# Minibinder edits against a secreted Actinomycetes protein

The target is a secreted protein from Actinomycetes, or possibly one domain of it.

Target sequence: MSGLRARAALASATLLAAACVCAESVAQAAPPDWSGRYTVVTFASSKLGTSIAARQPEPDFSAQYTFSTSCAGTCVATAADGPAPTNPTVPQPSRYTWDGARWVFNYNWQWECFRGDDVPREFVPARSLVFYAPTPDGSMFGTWRTEILDGVCKGTVVMPVAAYPA

Starting binder: QESEEQEDEIEIALKLMAKKLKAIKKKKKGGSSSSSDSSSIGDANAAPDNVTYATDSEPLLRKAFKLALDYILKLLLQ

In silico complex, binder last:
């Protein structure tokens, strides 16, 4: 009586085969890799937010960077061979950490607040998050969100961003 | 929680990209050949140094919009 029920439990061999299939799927899934030359575009003319800075005219701009990915527990993509930020308080180099779905760079810096012609600019605390989500053709898109914490520019600024293989 | 804020920001960015693309189409469709808006360049306070200001970012913006739309649609269908 008990021996025949144990043979129906041989579905355990099927579970081992399923485990092998899962292992093959994981083994064939490449680690995230943001490497190579990219044109990085910031669509500043399409910005929004509660800060007066979000309403100040700003043209779209682009620059080229070479990215390299290093994975040692965590995958990090580092940008190089491109223009540095004008604002010296932005951390360099830019390092994007893979969070399981997107490349993310969180950083604290100081926003150079424009308050009008002939008014000195004021550096104020800011916190930013940039992300890039990969897509099947190798291009990426995301947002650059900044929270300006103090001063006349207090509020948010959000810009669309993209990265295209060069 | 953070992912929820980012999804809201993607949706908002999509709306702004769509608005900008519609404005570009209106300018081409009903506009004159003499339109120029490069004179409105403000002092960009957050831009990196030595960047190239795109003289025609429309094709890049259209592609970014498509990518973002496809991304959001995939999230909603899952």

All structures and binding outcomes here are computed predictions, not measurements.

## L16A/V51A

Looking at L16A/V51A, the predicted binding verdict is favorable, and this variant becomes the baseline. In binder helix 1, A16 still meets target S46, K47 and L48, while loop residue A51 eases away from target F61. Neither larger side chain seems necessary, though the contacts do not clearly explain the gain.

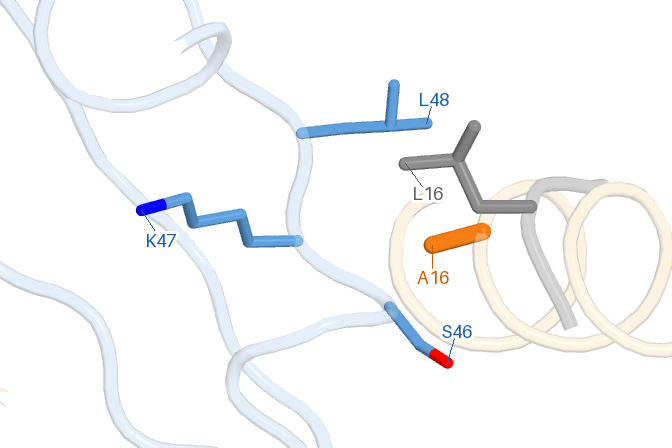
L16A beside target S46, K47 and L48, with the old side chain gray, the new one orange and target residues blue. In every panel, a dashed line is a polar contact in that particular model; only those that persist from model to model count as bonds in the text.

## E9L/D43Y/T52I

It would seem that E9L/D43Y/T52I leaves predicted affinity higher, so these edits carry forward. Binder L9 trades a salt bridge with target R145 for contact with target F131, plausibly a good match for leucine. Binder Y43 reaches target F114 and forms a backbone hydrogen bond with target P57. Binder I52 keeps its backbone bond to target S62.

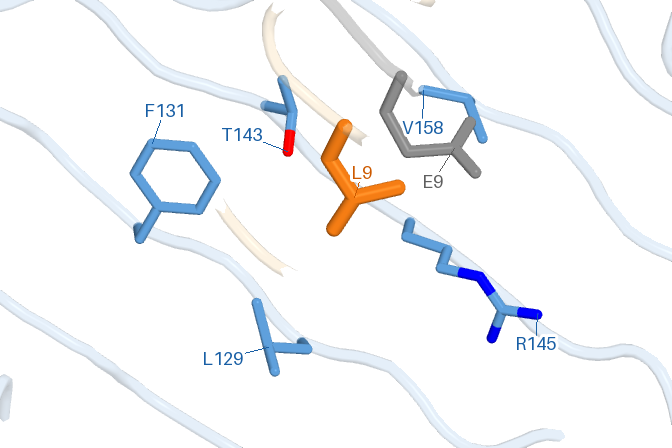
E9L among target F131, T143 and R145.

## M17Q/K63R

Note on M17Q/K63R: modelled binding goes down sharply, and the baseline stands. In helix 2, R63 preserves lysine's links to target D137, S139 and Y164. Binder Q17 loses target P160 and the pose shifts, suggesting that a polar side chain suits this nonpolar spot poorly.

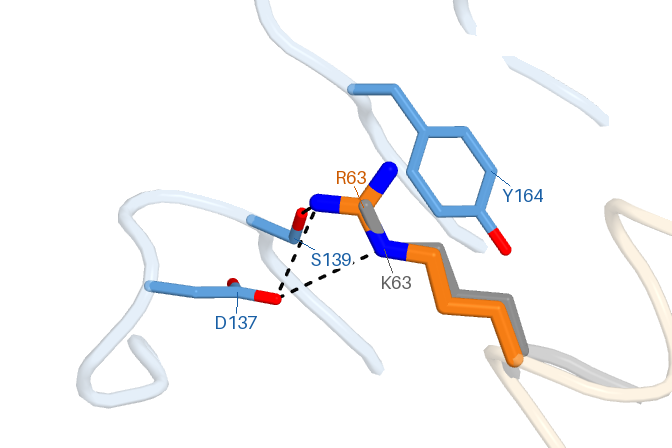
K63R beside target D137, S139 and Y164.

## Y43F/L61E

On the matter of Y43F/L61E, predicted binding suffers greatly. The variant cannot be placed reliably, so its contacts are unknown. Binder position 43 loses only a hydroxyl, whereas L61E puts a charge where leucine rests on target F43, perhaps the costlier change.

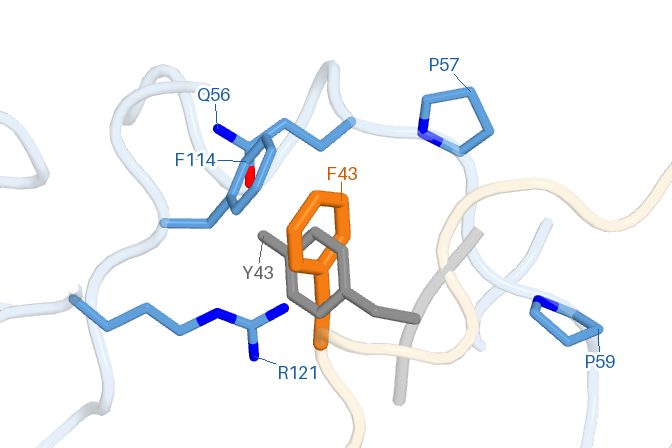
Y43F near target P57, F114 and R121.

## A47G/P48L/D49N/K63L

Adding A47G/P48L/D49N/K63L is predicted to make binding much weaker, again without a trustworthy pose. Replacing binder A47 and P48 may loosen the loop over target F61, and leucine cannot reproduce binder K63's salt bridge to target D137.

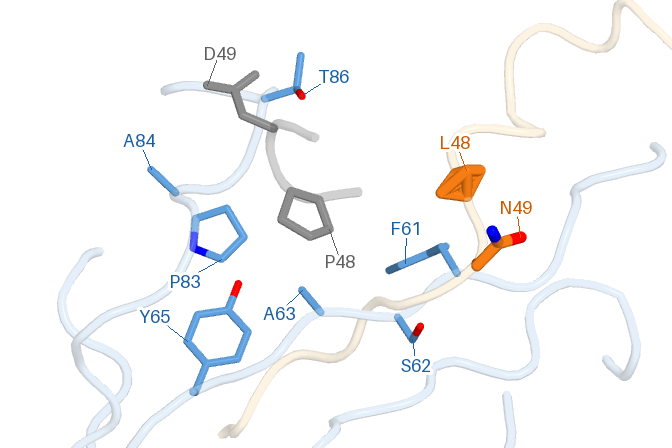
P48L and D49N near target F61, P83 and A84, with the variant laid onto the baseline pose.

## E4D/L9K/A13V/L61Y

E4D/L9K/A13V/L61Y is expected to lower affinity greatly. Binder K9 brings a positive charge close to target R145, a likely source of repulsion, and the pose moves. Binder V13 still touches target P160, Y61 adds a hydrogen bond to target S46, and D4 makes no lasting contact.

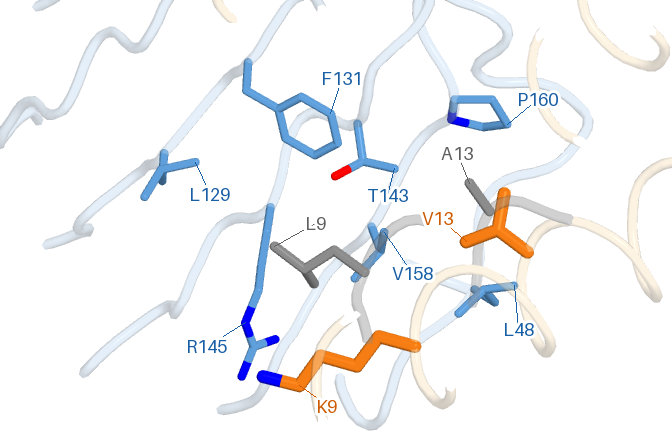
L9K and A13V near target F131, R145 and P160.

## M17L/K20R/Y71L

Looking at M17L/K20R/Y71L, the computed verdict is neutral, and the baseline stays. Binder L17 keeps target P160 and adds target F43 and F141, while R20 hydrogen-bonds to target S45. Binder L71 stays against target A133 and F141 but loses tyrosine's bond to target R102. Gains and losses may cancel.

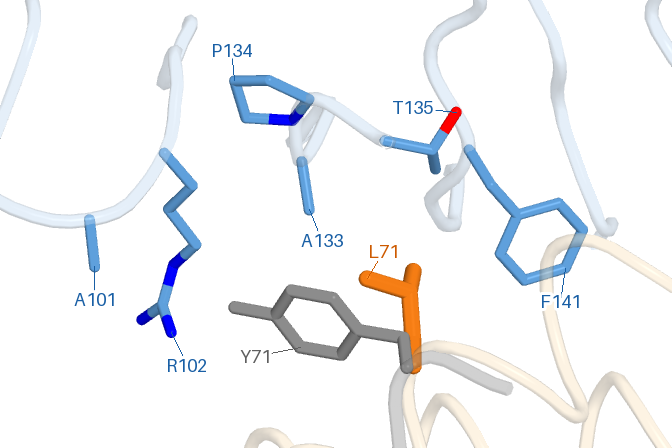
Y71L among target R102, A133, T135 and F141.

## L9M/K63Y/L75V

It would seem that L9M/K63Y/L75V leaves predicted affinity lower. Binder M9 extends to target L129, and position 75 remains off the interface. Binder Y63 replaces the salt bridge to target D137 with a hydrogen bond, so the lost charge pairing is a plausible cause.

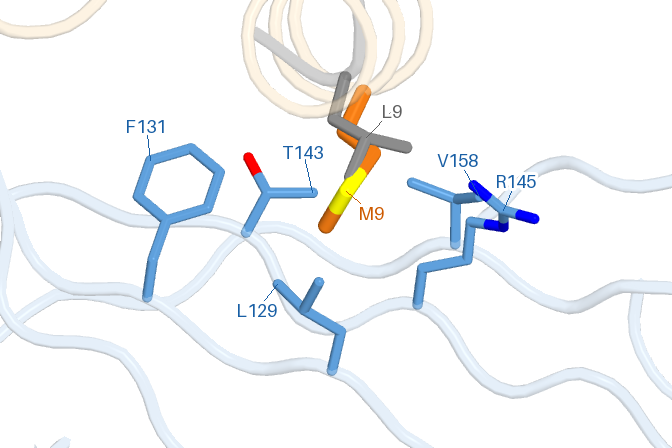
L9M beside target L129, F131, T143 and R145.

## E4D/K20R/A44Y/I72S

Note on E4D/K20R/A44Y/I72S: modelled binding goes up, making this the new baseline. Where binder A44 touches target F61, Y44 lies against target E58 and P59, and its backbone bonds to target T86. Binder R20 adds a hydrogen bond to target S45. Either could contribute, while D4 and S72 have no stable target partner.

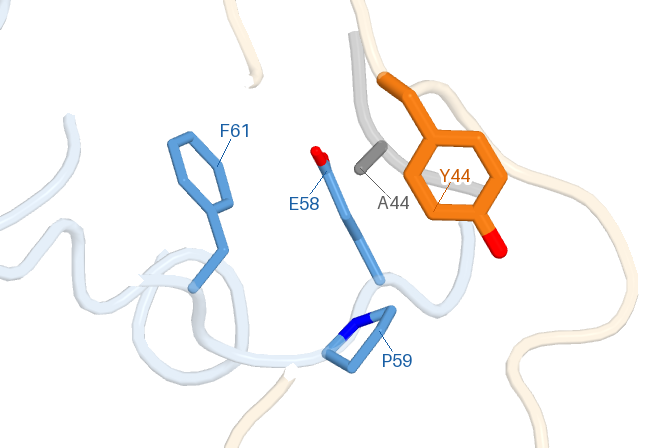
A44Y beside target E58, P59 and F61.

## I12P/G42K/A54G/Y71K

On the matter of I12P/G42K/A54G/Y71K, computed binding suffers heavily. Binder K42 gains a salt bridge to target D117, but G54 loses its backbone bond to target D60, and K71 lets go of target R102, A133 and F141. Proline may also distort helix 1, consistent with the altered pose.

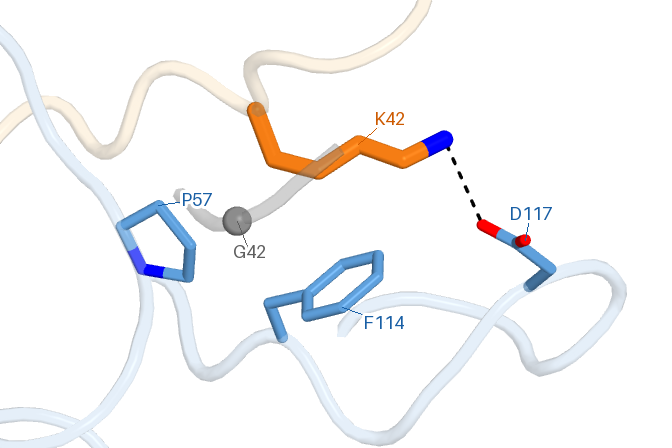
G42K near target P57, F114 and D117, with the old binder laid onto the new pose.

## D8P/L61F/L67V/L76G

Adding D8P/L61F/L67V/L76G is predicted to make binding far weaker. Binder F61 still meets target F43, and V67 still meets target T135 and F141, so these contacts explain little. Binder positions 8 and 76 lie outside the interface, but proline and glycine may destabilize their helices.

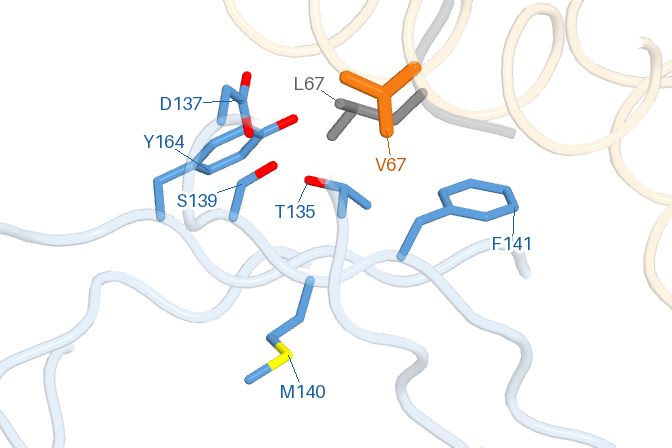
L67V near target T135 and F141.

## Y43E/L60V/K63R/Y71G

Y43E/L60V/K63R/Y71G is expected to lower affinity steeply. Binder V60 loses a backbone bond to target Y164, E43 only grazes target E112, and R63 keeps the salt bridge. Binder G71 gives up tyrosine's contacts with target R102, A133 and F141, possibly leaving that patch uncovered.

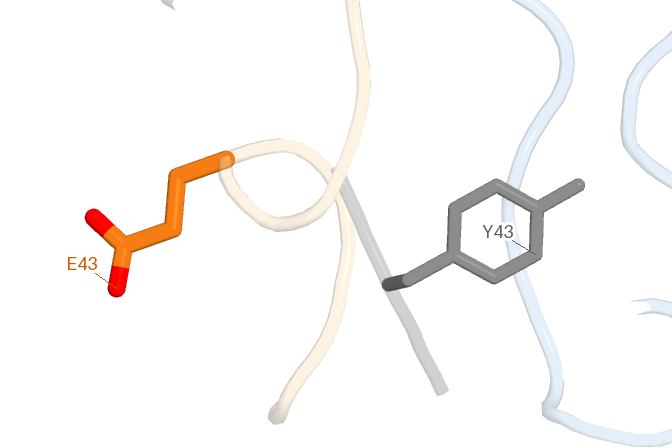
Y43E, with the old binder laid onto the new pose.

## Y43Q/P48N/A68M

Looking at Y43Q/P48N/A68M, the predicted verdict is unfavorable. Binder P48 nestles against target F61, A63 and P83, whereas N48 only skims the surface in a shifted pose. That loss may outweigh binder Q43 reaching target F114 and M68 reaching target G142.

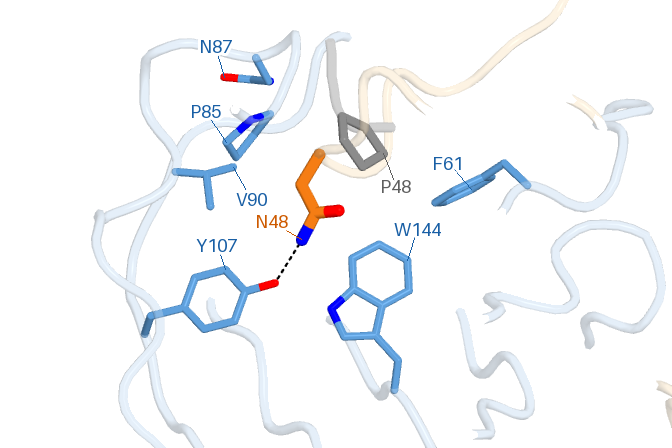
P48N near target F61, P85 and N87, with the old binder laid onto the new pose.

## A47G/A51V/L67Y/A68L

It would seem that A47G/A51V/L67Y/A68L leaves modelled affinity far lower. Binder G47 loses its backbone bonds to target T86, and V51 moves from target F61 to P83. The bulkier binder Y67 and L68 still touch target F141, but the pose changes. Loop flexibility or crowding could be responsible.

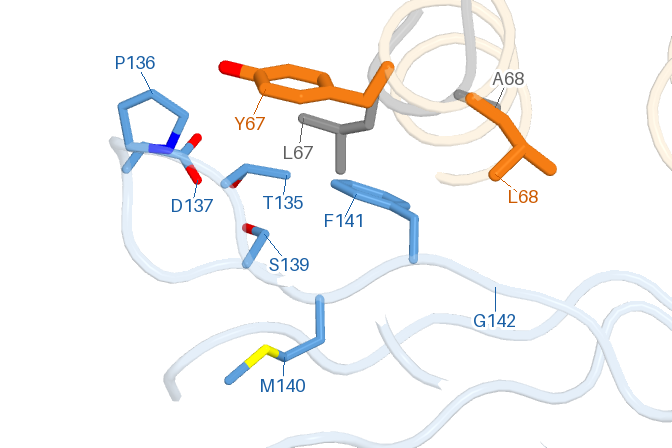
L67Y and A68L near target T135 and F141.

## S3T/K15P

Note on S3T/K15P: predicted binding drops sharply. Binder S3 has little contact to lose, but P15 gives up lysine's contact with target L48. The binder shifts and its Q6 separates from target D99 and R102, as might follow from proline bending helix 1.

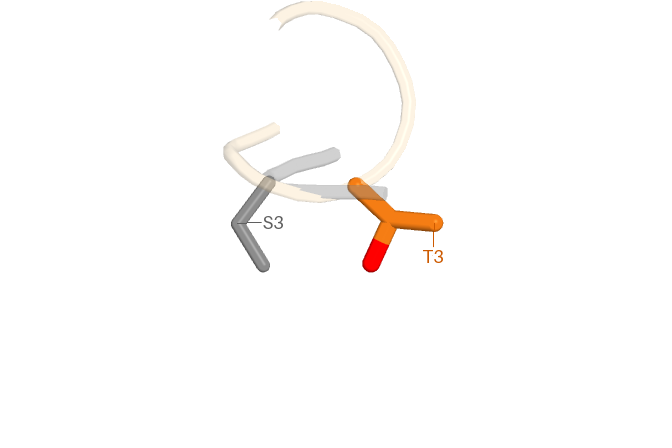
S3T, with the old binder laid onto the new pose.

## I12L/K19Y/R20H/S39V

On the matter of I12L/K19Y/R20H/S39V, predicted binding suffers. Binder L12 retains target L48 and V158, H20 bonds to target S45 and S46, and positions 19 and 39 stay marginal. These contacts leave the decline unexplained, although the binder loop also loses contact with target P59, A63 and W109.

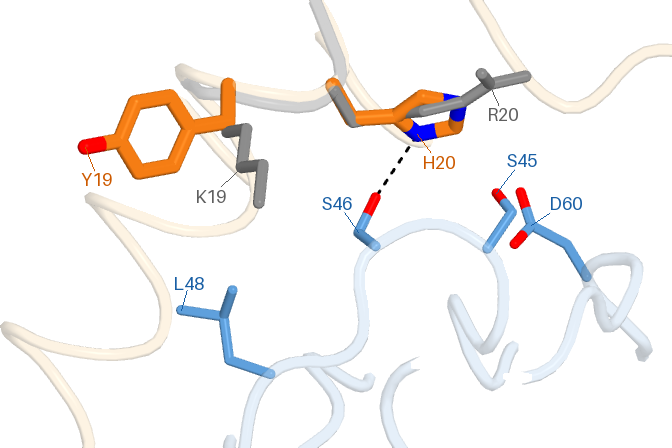
R20H and K19Y near target S45, S46, L48 and D60.

## Q1M/L9E/S36I

Adding Q1M/L9E/S36I is expected to make binding weaker. Binder E9 regains the salt bridge to target R145 but gives up target F131 and V158. Since M1 and I36 make no lasting contact, this reversal suggests that nonpolar contact matters more than charge pairing at position 9.

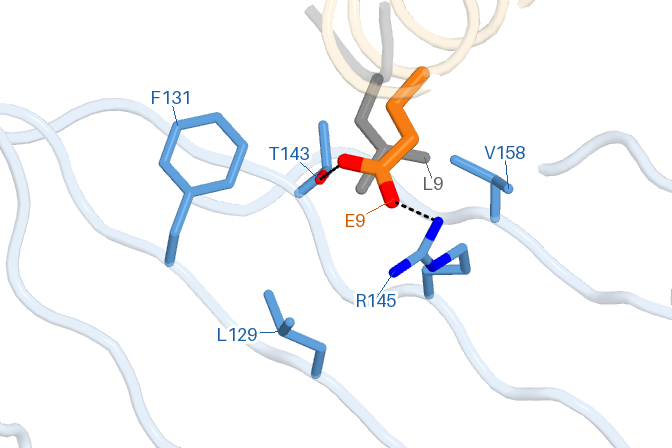
L9E among target F131, T143, R145 and V158.

## E4D/E9L/L16A/K20R/D43Y/A44Y/V51A/T52I/I72S

The best design combines L16A/V51A, E9L/D43Y/T52I and E4D/K20R/A44Y/I72S. It is predicted to bind far better than the starting binder, with a confidently modelled interface.

Final binder: QESDEQEDLIEIALKAMAKRLKAIKKKKKGGSSSSSDSSSIGYYNAAPDNAIYATDSEPLLRKAFKLALDYSLKLLLQ

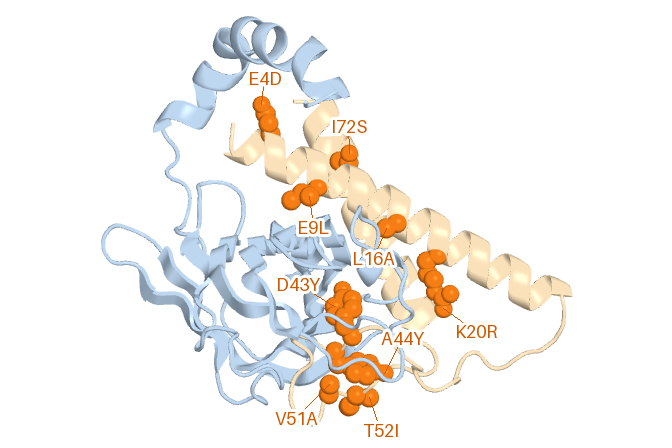
The final complex, with the target pale blue, the binder pale orange and side chains changed from the start as orange spheres.

## What the predictions favor

Every variant combines edits, so preferences at single positions are inferences.

In binder helix 1, the predictions favor leucine at 9 against target F131, a nonpolar residue at 17 against target P160, and a hydrogen-bond donor such as arginine at 20 near target S45. Alanine suffices at 16.

In the binder loop, they favor tyrosines at 43 and 44, with A47 and P48 kept over target F61. Backbone hydrogen bonds to target D60, S62, A84 and T86 appear to anchor this stretch, so its shape probably matters as much as its side chains.

In binder helix 2, they favor leucines at 60 and 61 on target F43, lysine at 63 opposite target D137, and L67, A68 and tyrosine or leucine at 71 around target F141.

The changes to avoid are proline within helix 1, glycine at the loop anchors, charge at binder positions 9 or 61, and loss of the nonpolar contact at 71.